The starting design was a 120-residue nanobody (VHH) modelled against purine nucleoside phosphorylase from Alphaproteobacteria.

Target sequence: MLKPIEAAALARLPNIRHGFFTRAGGVSEGLYVGLNCGPGSADVPANVAENRARVARHLGGSHSDVTTVYQVHSGDAVALGAPVDPNARPKADAIVTATPGLVIGILTADCTPVLFADPEAGIVAAAHAGWRGAVAGVLEATVAEMEKLGAARNRIVAAIGPCINQVSYEVGPDFVATLLESCASNETFLARNSPEERAHFDLPGFVAKRLQDCGLGGVERQSPCTYVNESKFFSFRRSQHRSEGDYGRQISAIVVA

Starting binder: QVQLVESGGGMVQPGGSLRLSCAASGFTSSTLSESWVRRAPGKGPEWVSVINFIVNIISYADSVEGRFTISRDNAKNTLYLQMNSLKPEDTALYYCARKERGPGLNRFYWGQGTQVTVSS

Modelled complex:
Amino acid sequence: MLKPIEAAALARLPNIRHGFFTRAGGVSEGLYVGLNCGPGSADVPANVAENRARVARHLGGSHSDVTTVYQVHSGDAVALGAPVDPNARPKADAIVTATPGLVIGILTADCTPVLFADPEAGIVAAAHAGWRGAVAGVLEATVAEMEKLGAARNRIVAAIGPCINQVSYEVGPDFVATLLESCASNETFLARNSPEERAHFDLPGFVAKRLQDCGLGGVERQSPCTYVNESKFFSFRRSQHRSEGDYGRQISAIVVA
Amino acid sequence: QVQLVESGGGMVQPGGSLRLSCAASGFTSSTLSESWVRRAPGKGPEWVSVINFIVNIISYADSVEGRFTISRDNAKNTLYLQMNSLKPEDTALYYCARKERGPGLNRFYWGQGTQVTVSS
């Protein structure tokens, strides 16, 4: 049984269905146990296809799959009107659509998923915001693509989903230097437990600030930590700490009816 | 000297309530966020609730939303966690944490923790 996390601000919109999906209700096994939706993993492809089909059915989409892109941690967003060739997915980190019934989604394992809707214009989006993509402006690019299709910023509702949280997101000095060189005020999202320890980054707080600065109608946060909640989420950082060799990905998806 | 002191933990039956307090003293810098974090037996730390002053957002872990409420009394410099409808899985050591602006990078400060045990 699929048990996605829902944002109240999106759930109350009558023409919008969405979910931040967990591992629950999938067919994958081993490292990928549950609802692994990542085709780039070493999981059994038929299991990934079935998992993605379950998500599409849950959201009531017009197709048997969720439309995704080939994510590269960029600042790029793409508008799509139809499903893409799964073997030639566009390189981007966000998808925008005005096509009713087209379920769009993004894949994560610690990076921040953001779902957007303008219910009046009938436009939805999904963005994959790792720290580099967020710095490069993927969230701003997503809003701009929605506007090109007819959305208005003051009507857009955005929801921030599960991602790695600050306690678990230790970062090195090169990361810190790069983040602060991009904008000195980004120091507000860094902290350390002691002078001798590495800093920790508040990725969901950073994403929230970037979205707030976009002037949207609302921003909601539903960001349980993917690292500490192993029964619910896949985590790249956790797989590295355990030397597991690969990891699954959850999907966050949205559709306009 | 900066100090965070938790209180209000204890043993309670399932379905019961507790109110945790975290008294802060000695802080002279700007506070960026205040949090409750718990560590259940055999588990890593879980952020239970956060007040983020940078973006003015209060957030909760999925497992506690609707049951727990974070709040603050500015005059007493005290953070609270009202815990209702407690379940055995809420059994944990509960810490308050405070993120402060530092002379270099910002700093987390942690209390000693207060134990919450939910059992018959």

All structures and binding effects described here were computed, not measured. Residues are numbered sequentially along each chain, without an antibody scheme.

The binder's CDR3 loop lay along the target strand Leu190–Arg192, while CDR2 rested on helical residues Thr188, Phe189, Ala208 and Lys209. In the binder's framework, Pro45 and Trp47 touched target Val167, Asp62 formed a salt bridge with target Lys232, and Trp110 hydrogen-bonded to target Asn193. Each variant was compared with its parent, the best design up to that point.

The first variant combined p.Lys99Trp and p.Phe108Leu in CDR3. Lys99 had a hydrogen bond to target Gln166 and a salt bridge to Asp202; Phe108 touched target Gln166 and Ala191 and shared a backbone hydrogen bond with Arg192. Introducing the pair lowered predicted affinity. No reliable pose emerged, although tryptophan could not have kept the salt bridge.

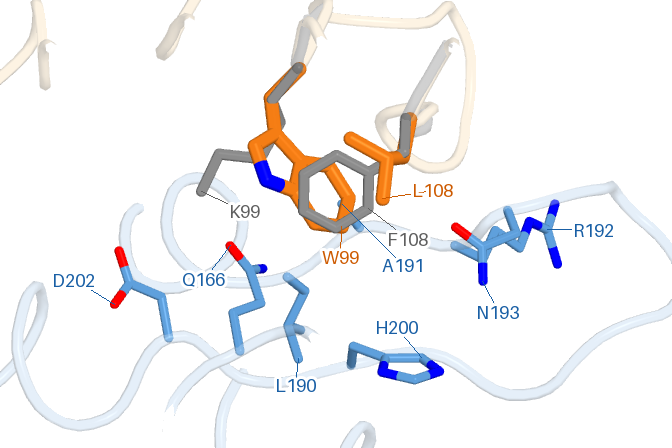
Edits p.Lys99Trp and p.Phe108Leu overlaid on the parent's pose near target Gln166, Ala191 and Asp202, with old side chains gray, new ones orange and target residues blue. Here and below, any dashes link polar atoms that lie close in one sampled model; the discussion ignores those that don't recur across predictions.

Next came p.Ile54Leu and p.Asn106Asp. In CDR2, Ile54 lay against target Thr188 and Phe189; in CDR3, Asn106 hydrogen-bonded to the target backbone at Glu187, Leu190 and Arg192. These edits were expected to weaken binding. The new contacts were uncertain, but aspartate may have been unwelcome beside backbone carbonyls and the acidic Glu187.

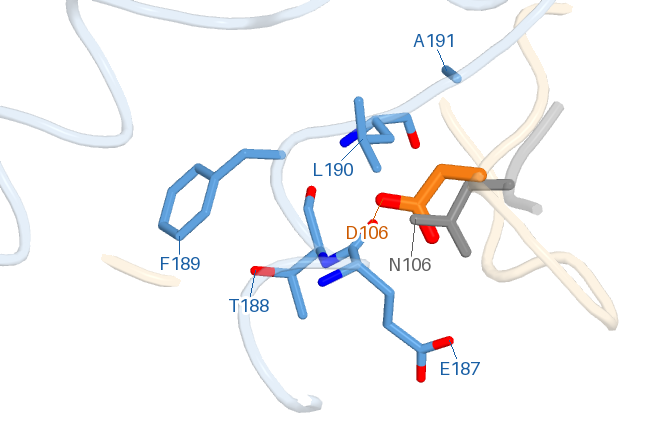
Edit p.Asn106Asp overlaid on the parent's pose near target Glu187 and Leu190.

Another variant paired p.Ser33Gly with p.Leu105Ile. Ser33, in CDR1, had no lasting target contact, and Leu105, in CDR3, touched target Leu190. With these edits, the modelled complex was tighter, and the variant became the parent. Ile105 reached target Leu190, Ala191 and Arg192, while binder Ser59 and Tyr60 gained contacts with target Ser223, and binder Arg107 with target Ser194. Isoleucine, branched closer to the backbone, probably fitted the strand better, though Gly33 could have helped indirectly.

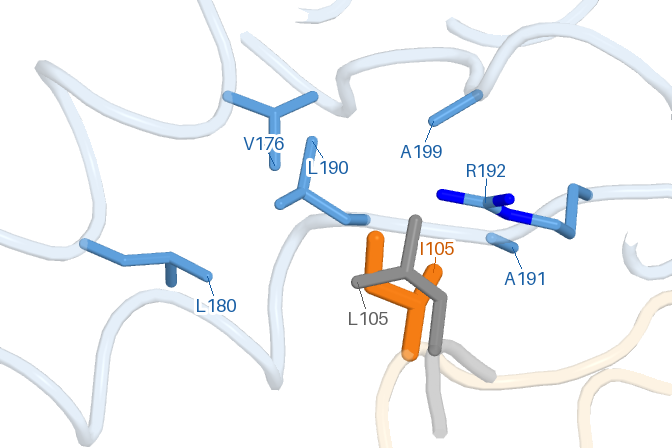
Edit p.Leu105Ile beside target Leu190, Ala191 and Arg192.

The edits p.Val55Leu and p.Phe108His altered two loops. Val55, in CDR2, nestled against target Ala208, Lys209 and Gln212, and Phe108 now covered target Gln166, Ala191 and Arg192. The prediction classed this variant as strongly affinity-reducing. It could not be placed reliably; crowding at the helix and a more polar ring at the strand were both possible causes.

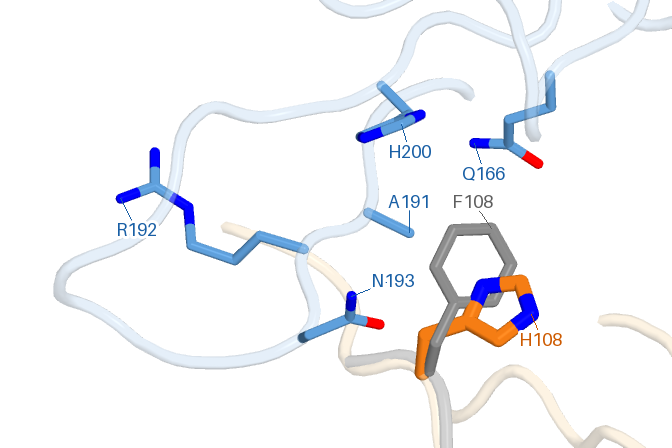
Edit p.Phe108His overlaid on the parent's pose near target Gln166 and Ala191.

With p.Ile105Tyr and p.Phe108Val, two residues resting on target Ala191 and Arg192 were replaced. The computation marked the pair as greatly weakening binding. No dependable pose was obtained, but enlarging one side chain while shrinking the other may have spoiled the fit along the strand.

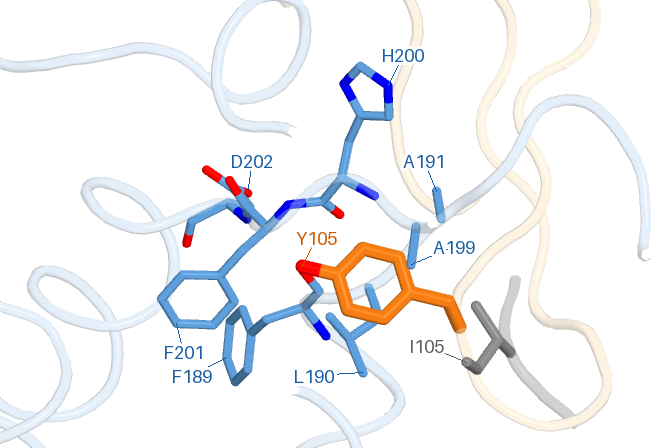
Edit p.Ile105Tyr overlaid on the parent's pose near target Leu190, Ala191 and Ala199.

The pair p.Val55His and p.Gly104His changed the valine on the target's Ala208–Gln212 helix and a CDR3 glycine that grazed target Glu187. Incorporating them was predicted to reduce affinity sharply. The arrangement was unresolved; histidine may have been too bulky at either site.

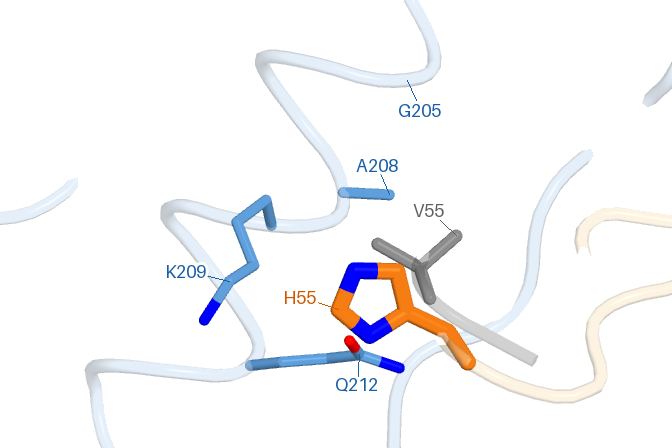
Edit p.Val55His overlaid on the parent's pose near target Ala208, Lys209 and Gln212.

In p.Lys99Asn with p.Gly104Asn, the same glycine changed along with the lysine bonded to target Gln166 and Asp202. Introducing both lowered computed affinity substantially. No trustworthy pose resulted, but asparagine lacked lysine's reach and charge, and losing glycine may have strained the loop.

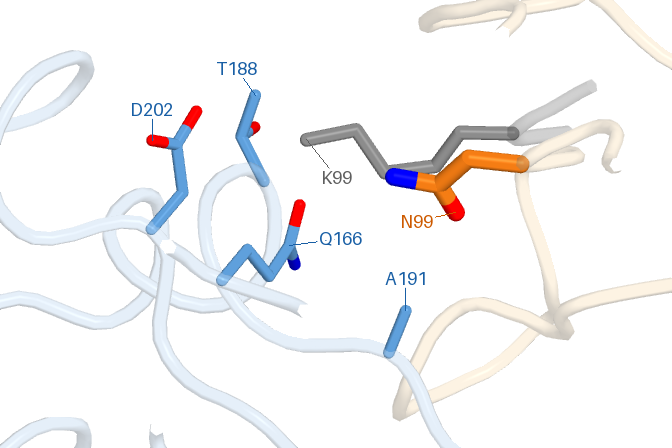
Edit p.Lys99Asn with target Gln166, Ala191 and Asp202.

The next variant carried p.Ser59Pro and p.Phe108Leu. Ser59, in CDR2, touched target Ser223, and Phe108 lay over target Gln166, Ala191 and Arg192. The edits were expected to weaken binding severely. Contacts could not be assigned; proline may have distorted the binder's backbone, and leucine offered no flat ring for packing.

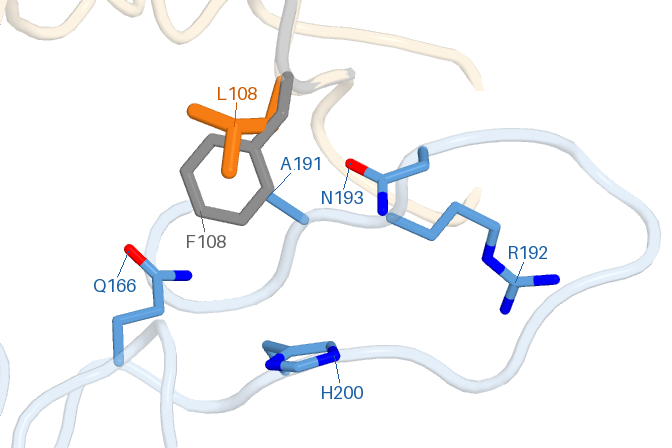
Edit p.Phe108Leu overlaid on the parent's pose near target Gln166 and Arg192.

The edits p.Ile105Thr and p.Phe108Pro replaced the isoleucine on target Leu190–Arg192 and the phenylalanine whose backbone bonded to target Arg192. When they were introduced, the predicted complex was much weaker, with no settled pose. Proline, lacking an amide hydrogen, may have disrupted that backbone pairing, while threonine offered less nonpolar surface.

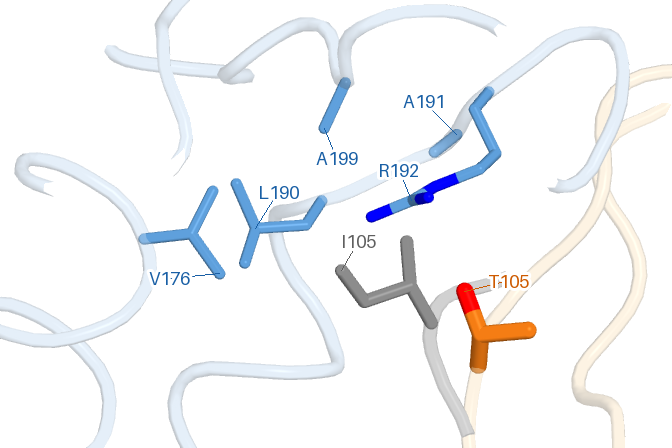
Edit p.Ile105Thr overlaid on the parent's pose near target Leu190 and Arg192.

Another combination was p.Ile54Thr with p.Asn106Pro. Ile54 touched target Thr188 and Phe189, and Asn106 bonded to the target backbone at Glu187, Thr188, Leu190 and Arg192. The prediction classed it as affinity-enhancing, and it became the parent. Pro106 rested on target Glu187 and Leu190 and kept the Arg192 backbone bond; Thr54 retained only target Phe189. Binder Lys99 exchanged its bonds to target Gln166 and Asp202 for one to the Thr188 backbone, and binder Ser59 left target Ser223. Proline may have held CDR3 in its bound shape, offsetting the lost bonds, but neither edit was tested alone.

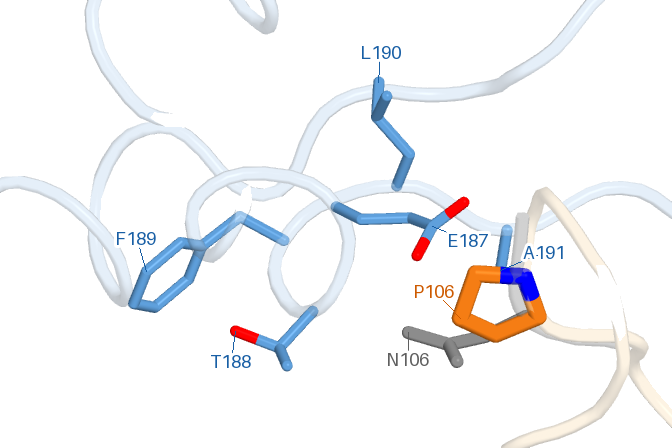
Edit p.Asn106Pro beside target Glu187, Thr188 and Leu190.

On this parent, p.Ile105Asn and p.Phe108Tyr changed the isoleucine spanning target Leu190–Arg192 and Ala199, and the ring beside target Gln166. The pair was computed to weaken binding greatly. No credible pose was found; added polar groups may have been costly to bury.

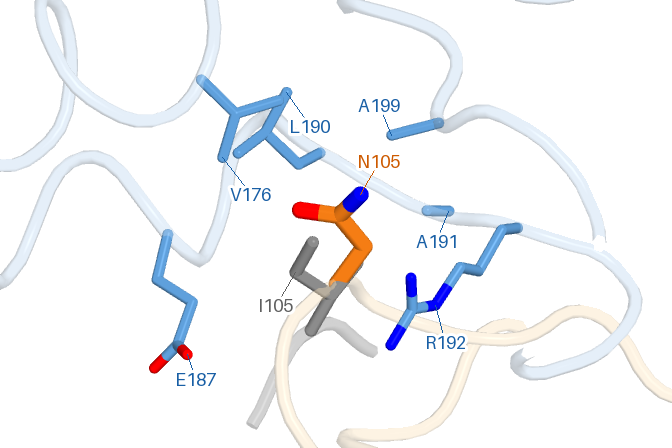
Edit p.Ile105Asn overlaid on the parent's pose near target Leu190 and Ala199.

The edits p.Lys99Leu and p.Arg107Gln each removed a positive charge from CDR3. Lys99 bonded to the backbone of target Thr188, and Arg107 to that of target Asn193. Incorporating them was predicted to reduce affinity markedly. The pose was uncertain, but shorter side chains may have fallen short of those partners.

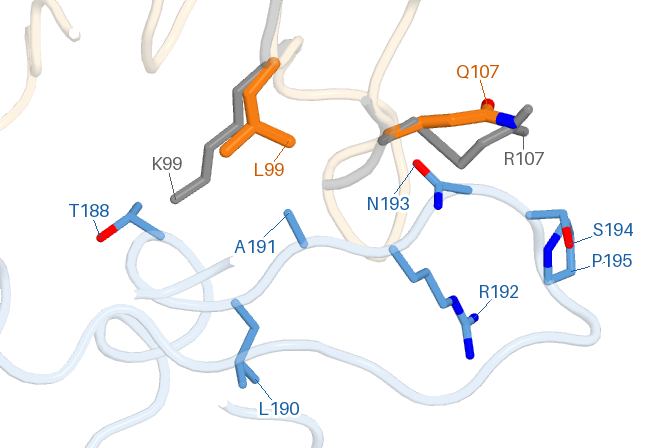
Edits p.Arg107Gln and p.Lys99Leu overlaid on the parent's pose near target Thr188, Asn193 and Ser194.

Next, p.Asn52Asp accompanied p.Ile105Leu. Asn52, in CDR2, hydrogen-bonded to target Asp202, and Ile105 covered target Leu190–Arg192 and Ala199. Introducing these edits lowered predicted affinity. Asp52 put a negative charge near target Asp202, suggesting repulsion. Leu105 gained target Val176 but lost Ala191 and Ala199, and binder Tyr60 and Arg107 also lost contacts, so either edit could have contributed.

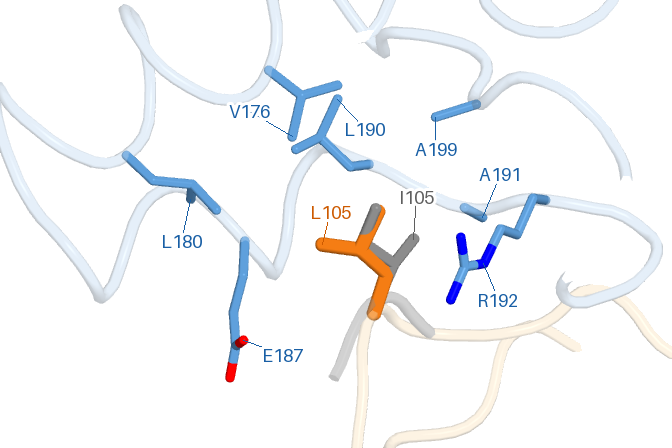
Edit p.Ile105Leu among target Val176, Leu190 and Arg192.

The pair p.Asn52His and p.Phe108His replaced the partner of target Asp202 and the ring over target Ala191. It was expected to weaken binding considerably. Without a reliable pose, no contacts explained the loss.

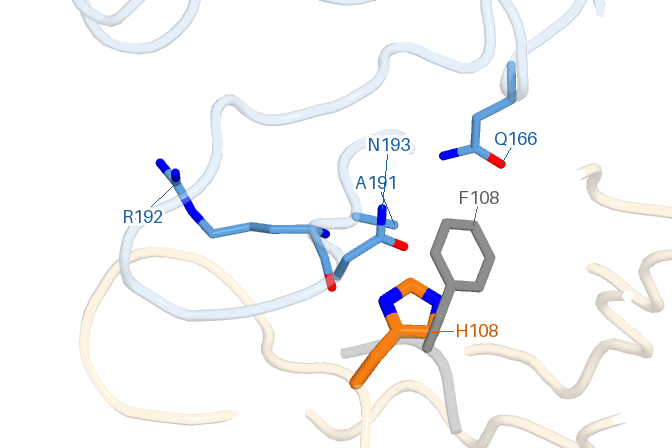
Edit p.Phe108His with target Gln166, Ala191 and Arg192.

Those two residues, facing target Asp202 and Ala191, were also changed by p.Asn52Val and p.Phe108Thr. With these edits, the modelled complex was far weaker and its geometry unclear. Valine's side chain could not hydrogen-bond, and threonine probably covered less of the strand.

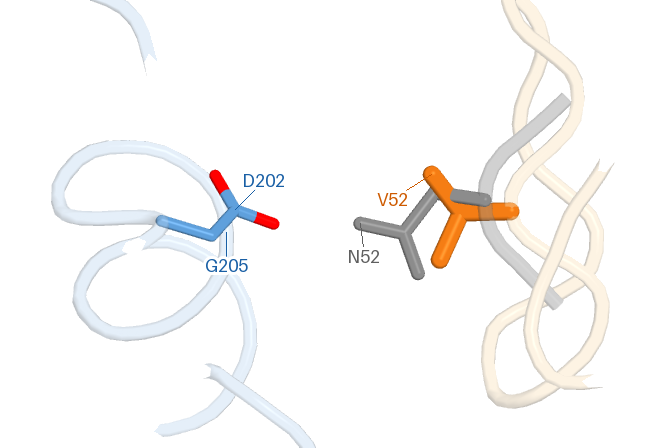
Edit p.Asn52Val overlaid on the parent's pose near target Asp202 and Gly205.

The edits p.Val55Phe and p.Phe108Asp altered the valine against target Ala208, Lys209 and Gln212 and the ring on the target strand. The prediction classed them as strongly affinity-reducing. No firm placement emerged; excess bulk at the helix or charge at a packing site could have been responsible.

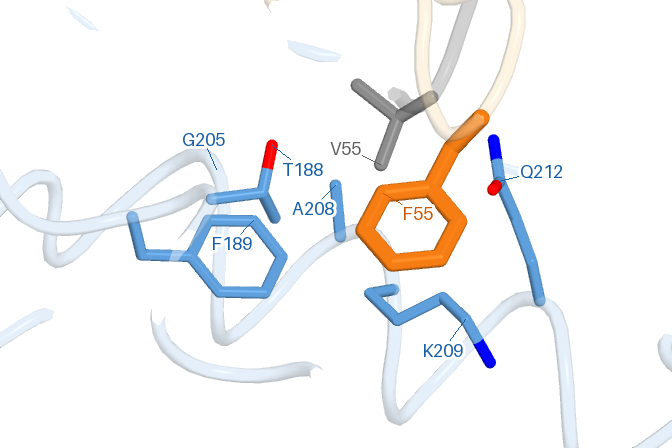
Edit p.Val55Phe with target Ala208, Lys209 and Gln212.

Within CDR2, p.Thr54Ile was combined with p.Ile57Phe. Thr54 touched target Phe189, whereas Ile57 only brushed target Ala208 and Gln212. The pair was computed to strengthen binding and was kept. Ile54 regained target Thr188, and Phe57 lay against target Ala208 and Arg221, although binder Tyr60 lost its bond to target Ser223. Both edits plausibly improved packing, as aromatic rings often sit well against arginine.

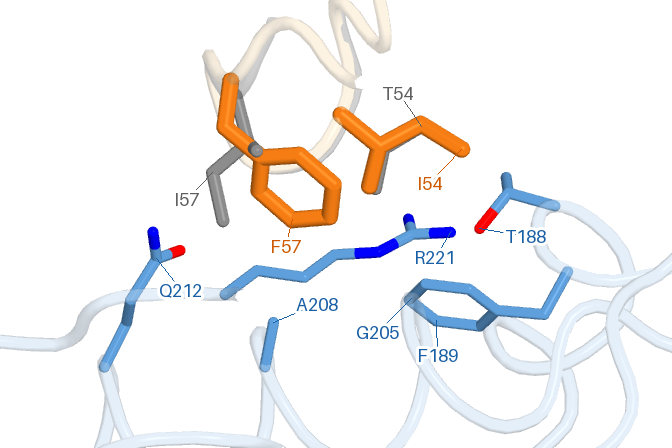
Edits p.Ile57Phe and p.Thr54Ile beside target Thr188, Phe189, Ala208 and Arg221.

That variant was the best overall, differing from the start by p.Ser33Gly, p.Ile57Phe, p.Leu105Ile and p.Asn106Pro. Its predicted binding was far better than the start's, and its interface was modelled with moderate confidence.

Final binder: QVQLVESGGGMVQPGGSLRLSCAASGFTSSTLGESWVRRAPGKGPEWVSVINFIVNFISYADSVEGRFTISRDNAKNTLYLQMNSLKPEDTALYYCARKERGPGIPRFYWGQGTQVTVSS

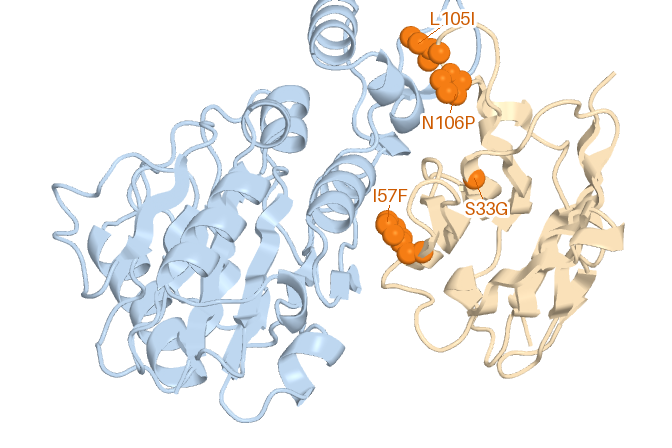
The whole final complex, with the target pale blue, the binder pale orange and side chains differing from the start as orange spheres.

The predictions favored a binder whose CDR3 followed target Leu190–Arg192, with branched, nonpolar Ile105, rigid Pro106 and aromatic Phe108, the latter two bonding backbone to backbone with target Arg192. Long, basic Lys99 and Arg107 reached the target backbone on either side. In CDR2, they favored neutral, polar Asn52 at target Asp202, hydrophobic Ile54 at target Thr188 and Phe189, compact Val55 on the target's Ala208–Gln212 helix, and aromatic Phe57 by target Arg221. Framework Trp47, Asp62 and Trp110 kept their packing, salt bridge and hydrogen bond.

The predictions disfavored variants that replaced binder Phe108, Lys99 or Asn52, enlarged Val55 or Gly104, made position 105 polar, or put an acid at 52 or 106. Because edits always came in pairs, each single-position preference remained an inference.